# Reading an antibody interface with an HPr domain-containing protein

The target is a bacterial HPr domain-containing protein: MVNNISAIGLSKNVTITYPLGLHARSAAKIAKLVKKARSKVWIIKNKDKADASRIIDILSLAAIKDSKLTLLIEDPSDIDILNDLAQLIENGFGE

The starting antibody Fv, numbered sequentially along each chain, is: VH: EVQLVQSGAEVKKPGASVKVSCKASGYTSTALVIHWVRQAPGQGLEWIGGILVNKGYPYYRRKFQGRVTMTADTSTSTVYMELSSLRSEDTAVYYCARNDLLNVNTWGAFDYWGQGTLVTVSS VL: DVQVTQSPSSLSASVGDRVTITCRSSQSLDNGNIPTSLSWYLHKPGKAPQLLIYDVSDRASGVPDRFSGSGSGTDFTLTISSLQPEDFATYYCLQNYGGLITFGQGTKVEIK

Folding the sequences together gives this model.
């Protein structure tokens, strides 16, 4: 658990385990989760970045199974959102 | 164009405080971190801490915890680093440096640096 | 705390020499869930440090191709394939471990 405002708590690497990758349903689950955030949440793949609250942005990453992503929050108070998002993605979106 | 412009040199006595400014211009990132790094004479670069500018959230290397305070004035895009209870070993050139967390081409690196501010602590 | 050790602390070389500087971290940069990076900087007296290499091996804009970076895990290398007179400087590696910053102690490169 991260209890300080260290930048180490602002980002997390994850790997997509869901066979269909970032698809309409999985993107919707991401957007619903990050709706609770106090500030922007970003998903980064290679040189591309997406606003995690916008389904169209998430889909534009074209991320498939085994894609490596970096999740980034802009507000340290969103650390729980960051951790929940990482778990959602790595657990295959509850599927 | 991105520029980091620091305040001028300071001469201080032991026990005093110093406050160095770093103005970032040409930038509107919501995920900008300004780091402070110093170099004492004959020594290497030493990280002091950083501040998430938009939110004003600082974080410090443990060695400096309790003596350093970093603040941000988002209306002027200026970050301040204040170091208190100065000692002669705090004599150094102090740099600010930029890490844009959203710049995927230099992510994790310090791509722009201020010109440096010499702080001299002498009795 | 993470420690980053550079080797050598200093070296002397002639123009045209191949120079290799190593950086060893006490913490593996292959630590999956934590975003990490390693970068290299050139620092000359009276000037601000200058980014040379980011993300282990990528050259920053305007950096000559004689500079290259490599490595993984705990071991990283900066190579200057043919040393030029303007390459006299102190070189630093920087480990960014999820936002926690550690510099190596530096390597001073002196031209013979």
């Amino acid at each position: 658990m991260v209890n300080n405002i260290s930048a180490i708590g602002l980002s997390k690497n994850v790997t997509i385990t869901y066979p269909l990758g970032l698809h309409a349903r999985s993107a919707a689950k991401i957007a619903k989760l990050v709706k609770k955030a106090r500030s922007k949440v970003w998903i980064i793949k290679n040189k591309d970045k997406a606003d995690a609250s916008r389904i169209i942005d998430i889909l534009s990453l074209a991320a498939i199974k085994d894609s490596k992503l970096t999740l980034l929050i802009e507000d340290p108070s969103d650390i729980d959102i960051l951790n929940d998002l990482a778990q959602l993605i790595e657990n295959g979106f509850g599927e | 164009e991105v520029q980091l412009v620091q305040s001028g040199a300071e001469v201080k006595k032991p026990g005093a405080s110093v406050k160095v400014s770093c103005k970032a211009s040409g930038y509107t990132s919501t995920a900008l971190v300004i780091h402070w790094v110093r170099q004492a004479p004959g020594q290497g670069l030493e990280w002091i801490g950083g501040i998430l500018v938009n939110k004003g959230y600082p974080y410090y290397r443990r060695k400096f915890q309790g003596r350093v305070t970093m603040t941000a004035d988002t209306s002027t895009s200026t970050v301040y680093m204040e170091l208190s209870s100065l000692r002669s070993e705090d004599t150094a050139v102090y740099y600010c440096a930029r890490n844009d967390l959203l710049n995927v081409n230099t992510w994790g690196a310090f791509d722009y640096w201020g010109q440096g501010t010499l702080v001299t602590v002498s009795s | 705390d993470v420690q980053v050790t550079q080797s050598p602390s200093s070296l002397s070389a002639s123009v045209g020499d191949r120079v290799t500087i190593t950086c060893r971290s006490s913490q593996s940069l292959d630590n999956g869930n934590i975003p990490t990076s390693l970068s290299w900087y050139l620092h000359k007296p009276g000037k601000a440090p200058q980014l040379l290499i980011y993300d282990v091996s990528d050259r920053a804009s305007g950096v000559p191709d004689r500079f290259s970076g490599s490595g993984s895990g705990t071991d990283f290398t900066l190579t200057i394939s043919s040393l030029q007179p303007e390459d006299f400087a102190t070189y630093y590696c920087l480990q960014n471990y999820g936002g926690l910053i550690t510099f190596g102690q530096g390597t001073k490169v002196e031209i013979k």

All structures and binding outcomes here are computed predictions, and none is a measurement.

## The heavy-chain loops and their neighbours

Problem: A mutant has lysine in place of heavy-chain Thr30, arginine in place of heavy-chain Asn105 and serine in place of light-chain Tyr97. Thr30 and Asn105 hydrogen-bond to target Glu74 and Lys47 respectively, while Tyr97 grazes target Ile8. Do these mutations compromise recognition?

Solution: Yes, predicted recognition is severely compromised, and no reliable pose emerges. A positive charge beside target Lys47 may be unwelcome, but the mutations cannot be judged separately.

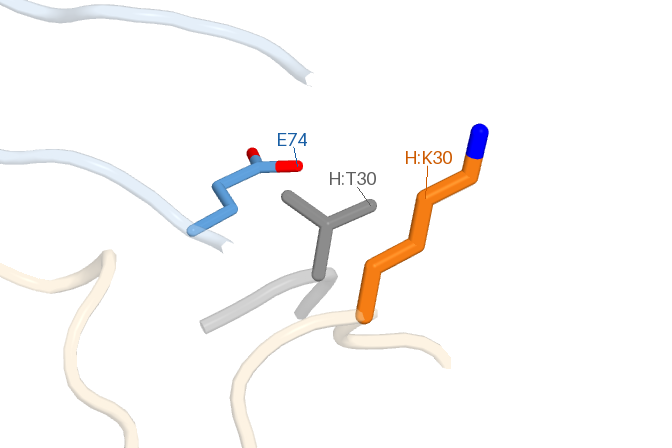
Lysine in place of heavy-chain Thr30 near target Glu74, with the old side chain gray, the new one orange and target residues blue. The close-ups each come from a single predicted structure, whose polar contacts are dashed; a bond that most other predictions lack is treated as absent in the text.

Problem: Heavy-chain Trp107 rests against target Thr70. Could you tell me whether arginine in its place improves affinity?

Solution: Yes, predicted affinity improves, and this mutant becomes the incumbent, the design that further mutations build on. Arg107 only brushes target Ile44, Asn46 and Thr70. However, target Lys47 gains a salt bridge to light-chain Asp58 and a hydrogen bond to the backbone of heavy-chain Val104. Light-chain Asn33 bonds to target Glu90, while light-chain Leu100 leaves target Ile8. Exchanging a rigid ring for a flexible chain may let these polar pairs settle.

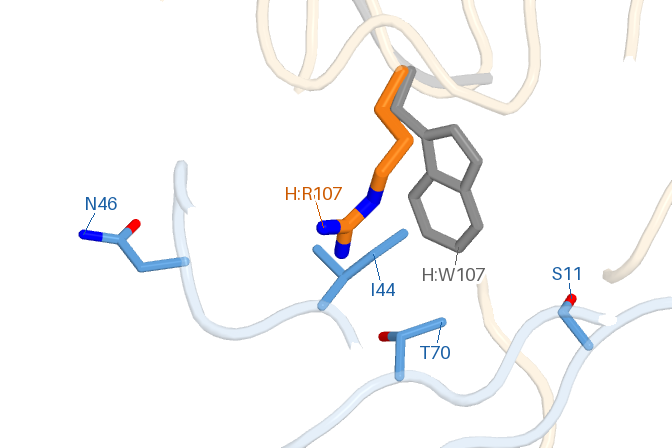
Arginine in place of heavy-chain Trp107, with target Ser11, Ile44, Asn46 and Thr70.

Problem: Heavy-chain Val104 and light-chain Asp58 both hold target Lys47, and heavy-chain Arg107 skims the surface nearby. What happens to binding with tyrosine in place of Val104, asparagine in place of Arg107 and threonine in place of Asp58?

Solution: Binding is predicted to deteriorate sharply, leaving no dependable pose. Threonine cannot form the salt bridge and tyrosine may crowd the lysine, though neither effect is isolated.

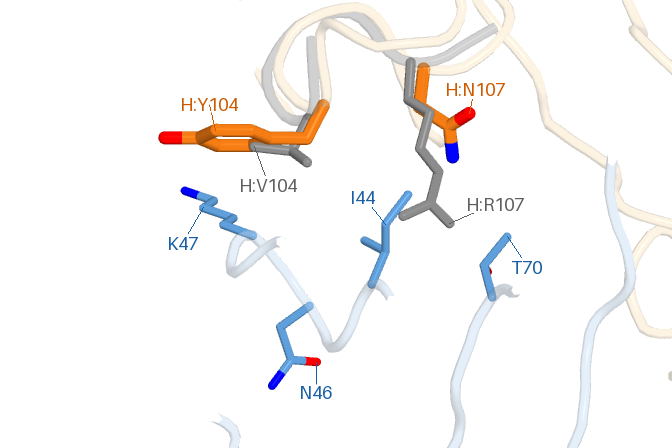
Tyrosine in place of heavy-chain Val104 and asparagine in place of heavy-chain Arg107, with target Ile44, Asn46, Lys47 and Thr70.

Problem: Heavy-chain Arg107 lies lightly against target Ile44, Asn46 and Thr70. Does glycine in its place compromise recognition?

Solution: Yes, modelled recognition suffers greatly, and the complex cannot be placed with confidence. Such faint contacts hardly explain this; perhaps glycine makes the loop too mobile.

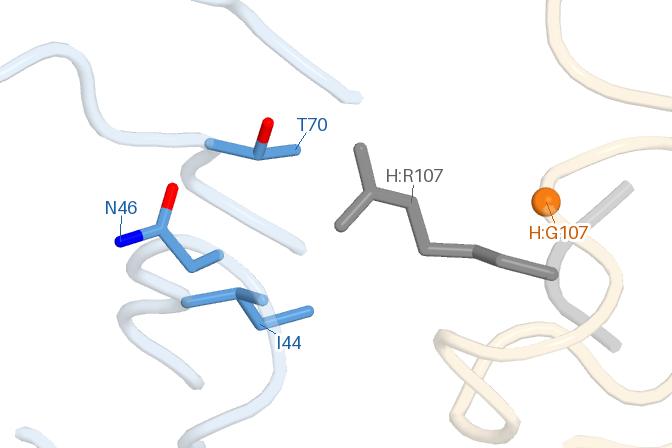
Glycine in place of heavy-chain Arg107, with target Ile44, Asn46 and Thr70.

## Around target Asn13 and Lys47

Problem: Light-chain Gly32 grazes target Asn13, while light-chain Asn33 hydrogen-bonds to that residue's backbone and to target Glu90. Can you say whether glutamate in place of Gly32, with serine in place of Asn33, improves affinity?

Solution: Yes, computed affinity improves, and both mutations are carried forward. Glu32 forms a salt bridge with target Lys68, and Ser33 keeps only the backbone-to-backbone bond with target Asn13. The pose shifts, bringing heavy-chain Leu52 against target Pro76 and pairing the backbones of light-chain Gly98 and target Ile8. The gain could reflect the charge pair, the shift or both.

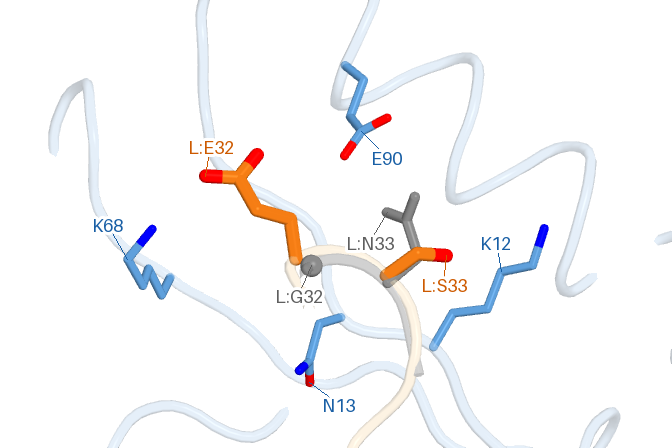
Glutamate in place of light-chain Gly32 and serine in place of light-chain Asn33, with target Lys12, Asn13, Lys68 and Glu90.

Problem: Heavy-chain Tyr57 leans on target Pro76, and heavy-chain Val104 holds target Lys47 through packing and a backbone hydrogen bond. What happens to binding with histidine in place of each?

Solution: Expected binding deteriorates greatly, with no convincing pose. Polar histidine may be a poor partner for the proline ring or the lysine's hydrocarbon stem.

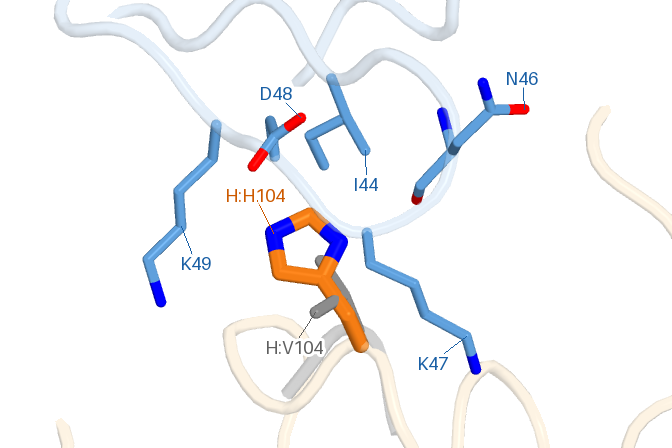
Histidine in place of heavy-chain Val104, overlaid on the earlier pose, with target Ile44, Asn46, Lys47, Asp48 and Lys49.

Problem: Light-chain Ile34 just reaches target Asn13, and light-chain Pro35 lies across target Ser11, Lys12 and Asn13. Does tyrosine in place of Ile34, with tryptophan in place of Pro35, compromise recognition?

Solution: Yes, predicted recognition is far poorer. Tyr34 meets target Ile8 and bonds through its backbone to target Asn13, which Trp35 also touches. But light-chain Glu32 loses its salt bridge and light-chain Ser33 its backbone bond, suggesting that two adjacent large rings displace the loop.

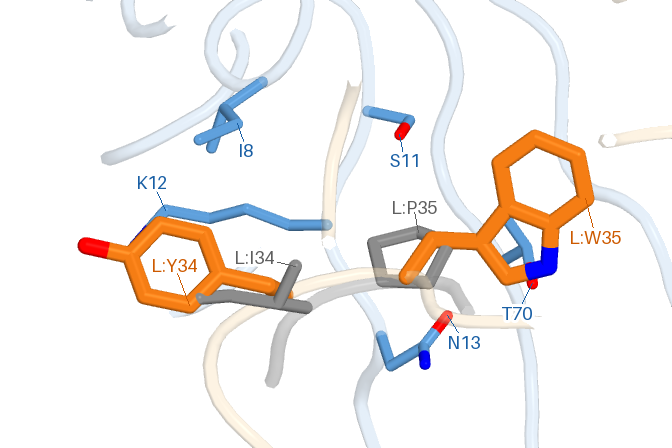
Tyrosine in place of light-chain Ile34 and tryptophan in place of light-chain Pro35, with target Ile8, Ser11, Lys12, Asn13 and Thr70.

Problem: Heavy-chain Leu101 packs against target Leu72, and light-chain Pro35 covers target Ser11 to Asn13. Would proline in place of Leu101, with tryptophan in place of Pro35, improve affinity?

Solution: No, modelled affinity drops steeply, and the pose is uncertain. Proline may distort the heavy-chain loop and sacrifice a hydrophobic contact, but its share of the loss is unknown.

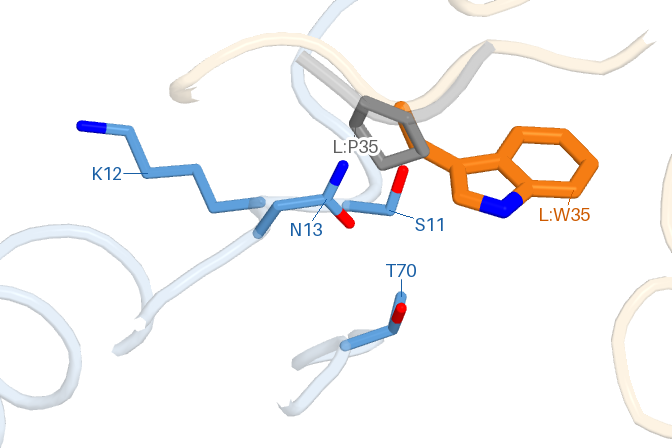
Tryptophan in place of light-chain Pro35, with target Ser11, Lys12, Asn13 and Thr70.

Problem: In the incumbent, heavy-chain Arg107 hydrogen-bonds to the backbone of target Asn46. What happens to binding with leucine in its place?

Solution: Binding is predicted to deteriorate. Leu107 finds no lasting contact and light-chain Glu32 loses its salt bridge, although light-chain Tyr54 gains a hydrogen bond to target Lys47. Since arginine also outperforms tryptophan and glycine, this position seems to reward a long, flexible chain with a polar tip.

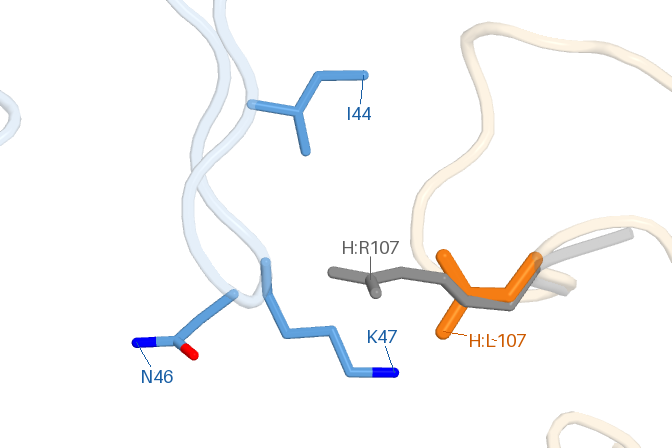
Leucine in place of heavy-chain Arg107, with target Ile44, Asn46 and Lys47.

## The light-chain loops along target Ala7 to Asn13

Problem: Light-chain Ser33 and Gly98 pair backbones with target Asn13 and Ile8 respectively, and light-chain Pro35 covers target Ser11 to Asn13. Do asparagine in place of Ser33, tryptophan in place of Pro35 and asparagine in place of Gly98 compromise recognition?

Solution: No, predicted recognition improves, giving a new incumbent. The restored Asn33 adds a hydrogen bond to the backbone of target Asn13, and Trp35 spans target Ser11, Asn13 and Thr70. Asn98 nestles against target Gly9 and Ser11, bonding to the latter's backbone.

Heavy-chain Ala31, Val104 and Arg107 gain packing against target Glu74, Lys49 and Ile44 respectively. Heavy-chain Leu102 leaves target Leu72, and light-chain Glu32 loses its salt bridge. Trp35 also appears in two much poorer mutants, so its value may depend on its company; the credit belongs to the combination.

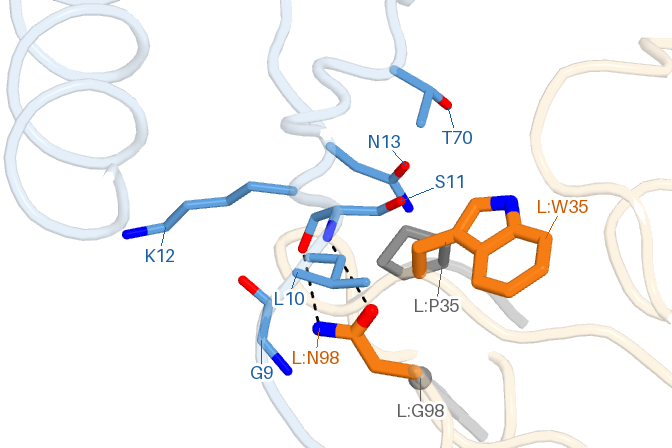
Tryptophan in place of light-chain Pro35 and asparagine in place of light-chain Gly98, with target Gly9, Leu10, Ser11, Lys12, Asn13 and Thr70.

Problem: Take glutamate in place of heavy-chain Tyr57, tyrosine in place of heavy-chain Pro58 and isoleucine in place of light-chain Asn98. Tyr57 touches target Pro76, Pro58 has no stable target contact, and Asn98 holds target Gly9 and Ser11. Could you tell me whether affinity improves?

Solution: No, computed affinity falls a long way, without a credible pose. Isoleucine cannot supply asparagine's side-chain hydrogen bond, and glutamate offers the target proline no ring. Either could matter.

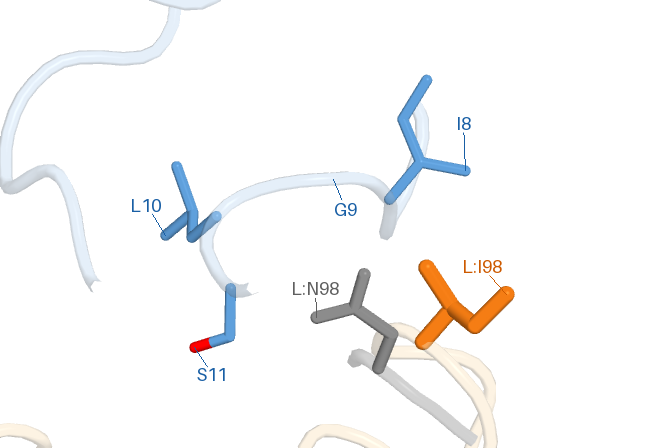
Isoleucine in place of light-chain Asn98, overlaid on the earlier pose, with target Ile8, Gly9, Leu10 and Ser11.

Problem: Heavy-chain Tyr57 and light-chain Asn98 have those same contacts, and the backbone of light-chain Ile34 bonds to target Asn13. What happens to binding with phenylalanine in place of Tyr57, histidine in place of Ile34 and threonine in place of Asn98?

Solution: Modelled binding deteriorates severely, and no clear pose remains. Threonine is polar but may be too short to reach target Ser11, though the other mutations could equally be responsible.

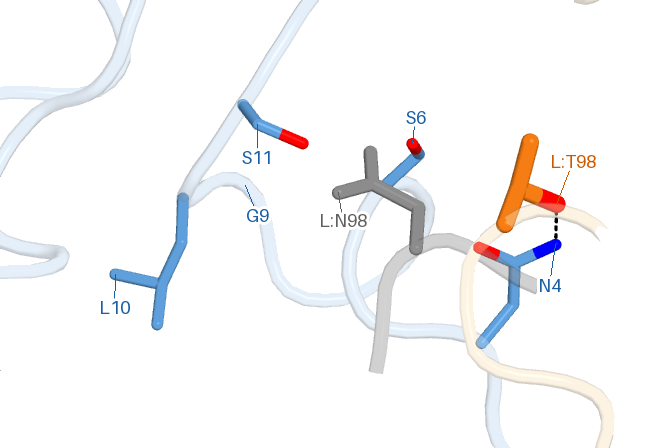
Threonine in place of light-chain Asn98, with target Asn4, Ser6, Gly9, Leu10 and Ser11.

Problem: Light-chain Asn98 fits against target Gly9 and Ser11. Does phenylalanine in its place, with nothing else changed, compromise recognition?

Solution: Yes, predicted recognition is badly compromised, with no trustworthy pose. The ring probably lacks room, and it cannot hydrogen-bond to the target backbone as the amide does.

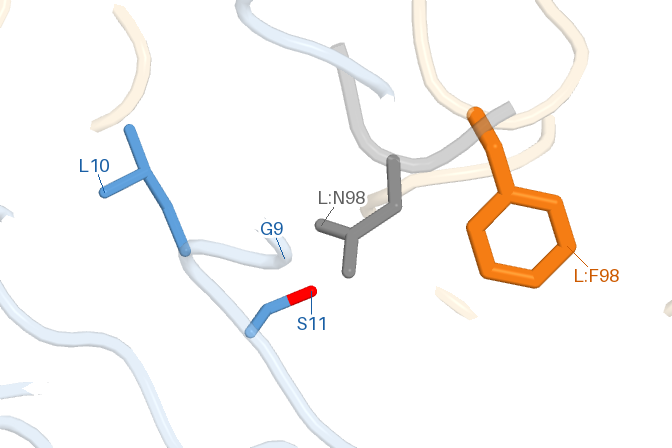
Phenylalanine in place of light-chain Asn98, with target Gly9, Leu10 and Ser11.

Problem: Light-chain Asn98 bonds to the backbone of target Ser11. Can you say whether tyrosine in its place improves affinity?

Solution: No, expected affinity drops sharply, and the pose is again unresolved. Adding a hydroxyl apparently cannot make up for the ring's bulk.

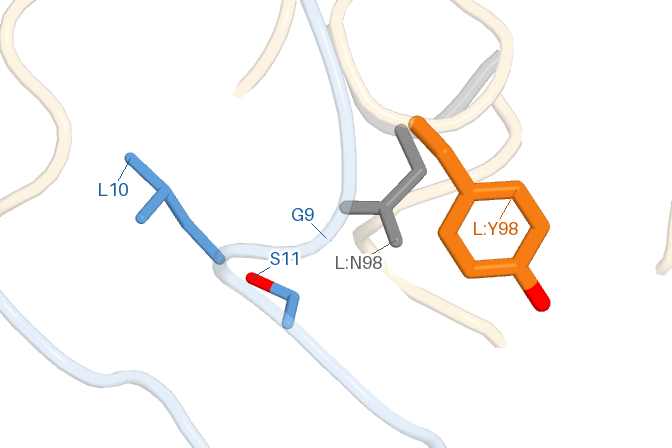
Tyrosine in place of light-chain Asn98, overlaid on the earlier pose, with target Gly9, Leu10 and Ser11.

Problem: Light-chain Gly99 makes glancing contact with target Ala7. What happens to binding with valine in its place?

Solution: Binding is predicted to deteriorate greatly. Val99 makes no persistent contact, and packing is lost between heavy-chain Ala31 and target Glu74, light-chain Trp35 and target Ser11, and light-chain Asn98 and target Gly9. Glycine may permit a loop shape on which the wider fit depends.

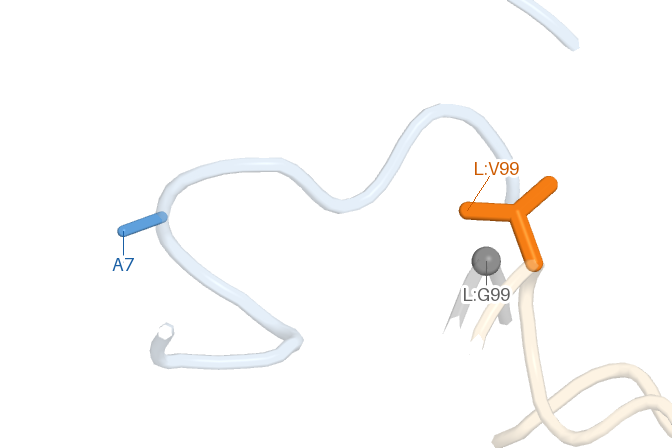
Valine in place of light-chain Gly99, with target Ala7.

Problem: Light-chain Asn98 holds target Gly9 and Ser11, while light-chain Gly99 skims target Ala7. Does isoleucine in place of Asn98, with glutamate in place of Gly99, compromise recognition?

Solution: Yes, computed recognition is far worse, with no settled pose. The likely costs are the amide's hydrogen bond and glycine's compactness.

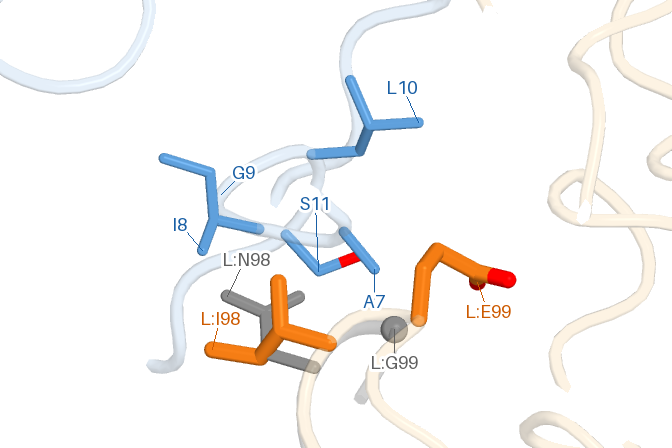
Isoleucine in place of light-chain Asn98 and glutamate in place of light-chain Gly99, overlaid on the earlier pose, with target Ala7, Ile8, Gly9, Leu10 and Ser11.

## The whole interface

The best design is the last incumbent, which has a confident pose and is predicted to bind far better than the start. It differs from the start by heavy-chain Arg107 and light-chain Glu32, Trp35 and Asn98.

Its sequence is: VH: EVQLVQSGAEVKKPGASVKVSCKASGYTSTALVIHWVRQAPGQGLEWIGGILVNKGYPYYRRKFQGRVTMTADTSTSTVYMELSSLRSEDTAVYYCARNDLLNVNTRGAFDYWGQGTLVTVSS VL: DVQVTQSPSSLSASVGDRVTITCRSSQSLDNENIWTSLSWYLHKPGKAPQLLIYDVSDRASGVPDRFSGSGSGTDFTLTISSLQPEDFATYYCLQNYNGLITFGQGTKVEIK

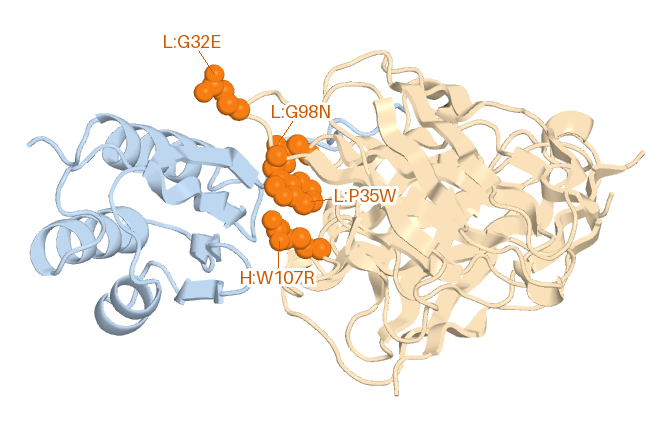
The final complex, with the target pale blue, the binder pale orange and side chains that differ from the start as orange spheres.

What does this target want? Along target Gly9 to Asn13, the predictions favor small amides that bond to backbone, at light-chain 33 and 98, combined with tryptophan at light-chain 35 and glycine at light-chain 99. Light-chain Glu32 remains without its salt bridge, so its worth is uncertain.

Around target Ile44 and Lys47, they favor long, polar-tipped arginine at heavy-chain 107, alongside compact heavy-chain Val104, hydrogen-bonding heavy-chain Asn105 and acidic light-chain Asp58. Hydrophobic packing comes from heavy-chain Leu101 on target Leu72, heavy-chain Leu102 on target Trp42, and heavy-chain Leu52 and Tyr57 on target Pro76. Of these positions, only 107 is tested alone.

The predictions argue most directly against aromatic rings at light-chain 98, valine at light-chain 99, and glycine or leucine at heavy-chain 107. They also disfavor large rings at light-chain 34 and 35 together.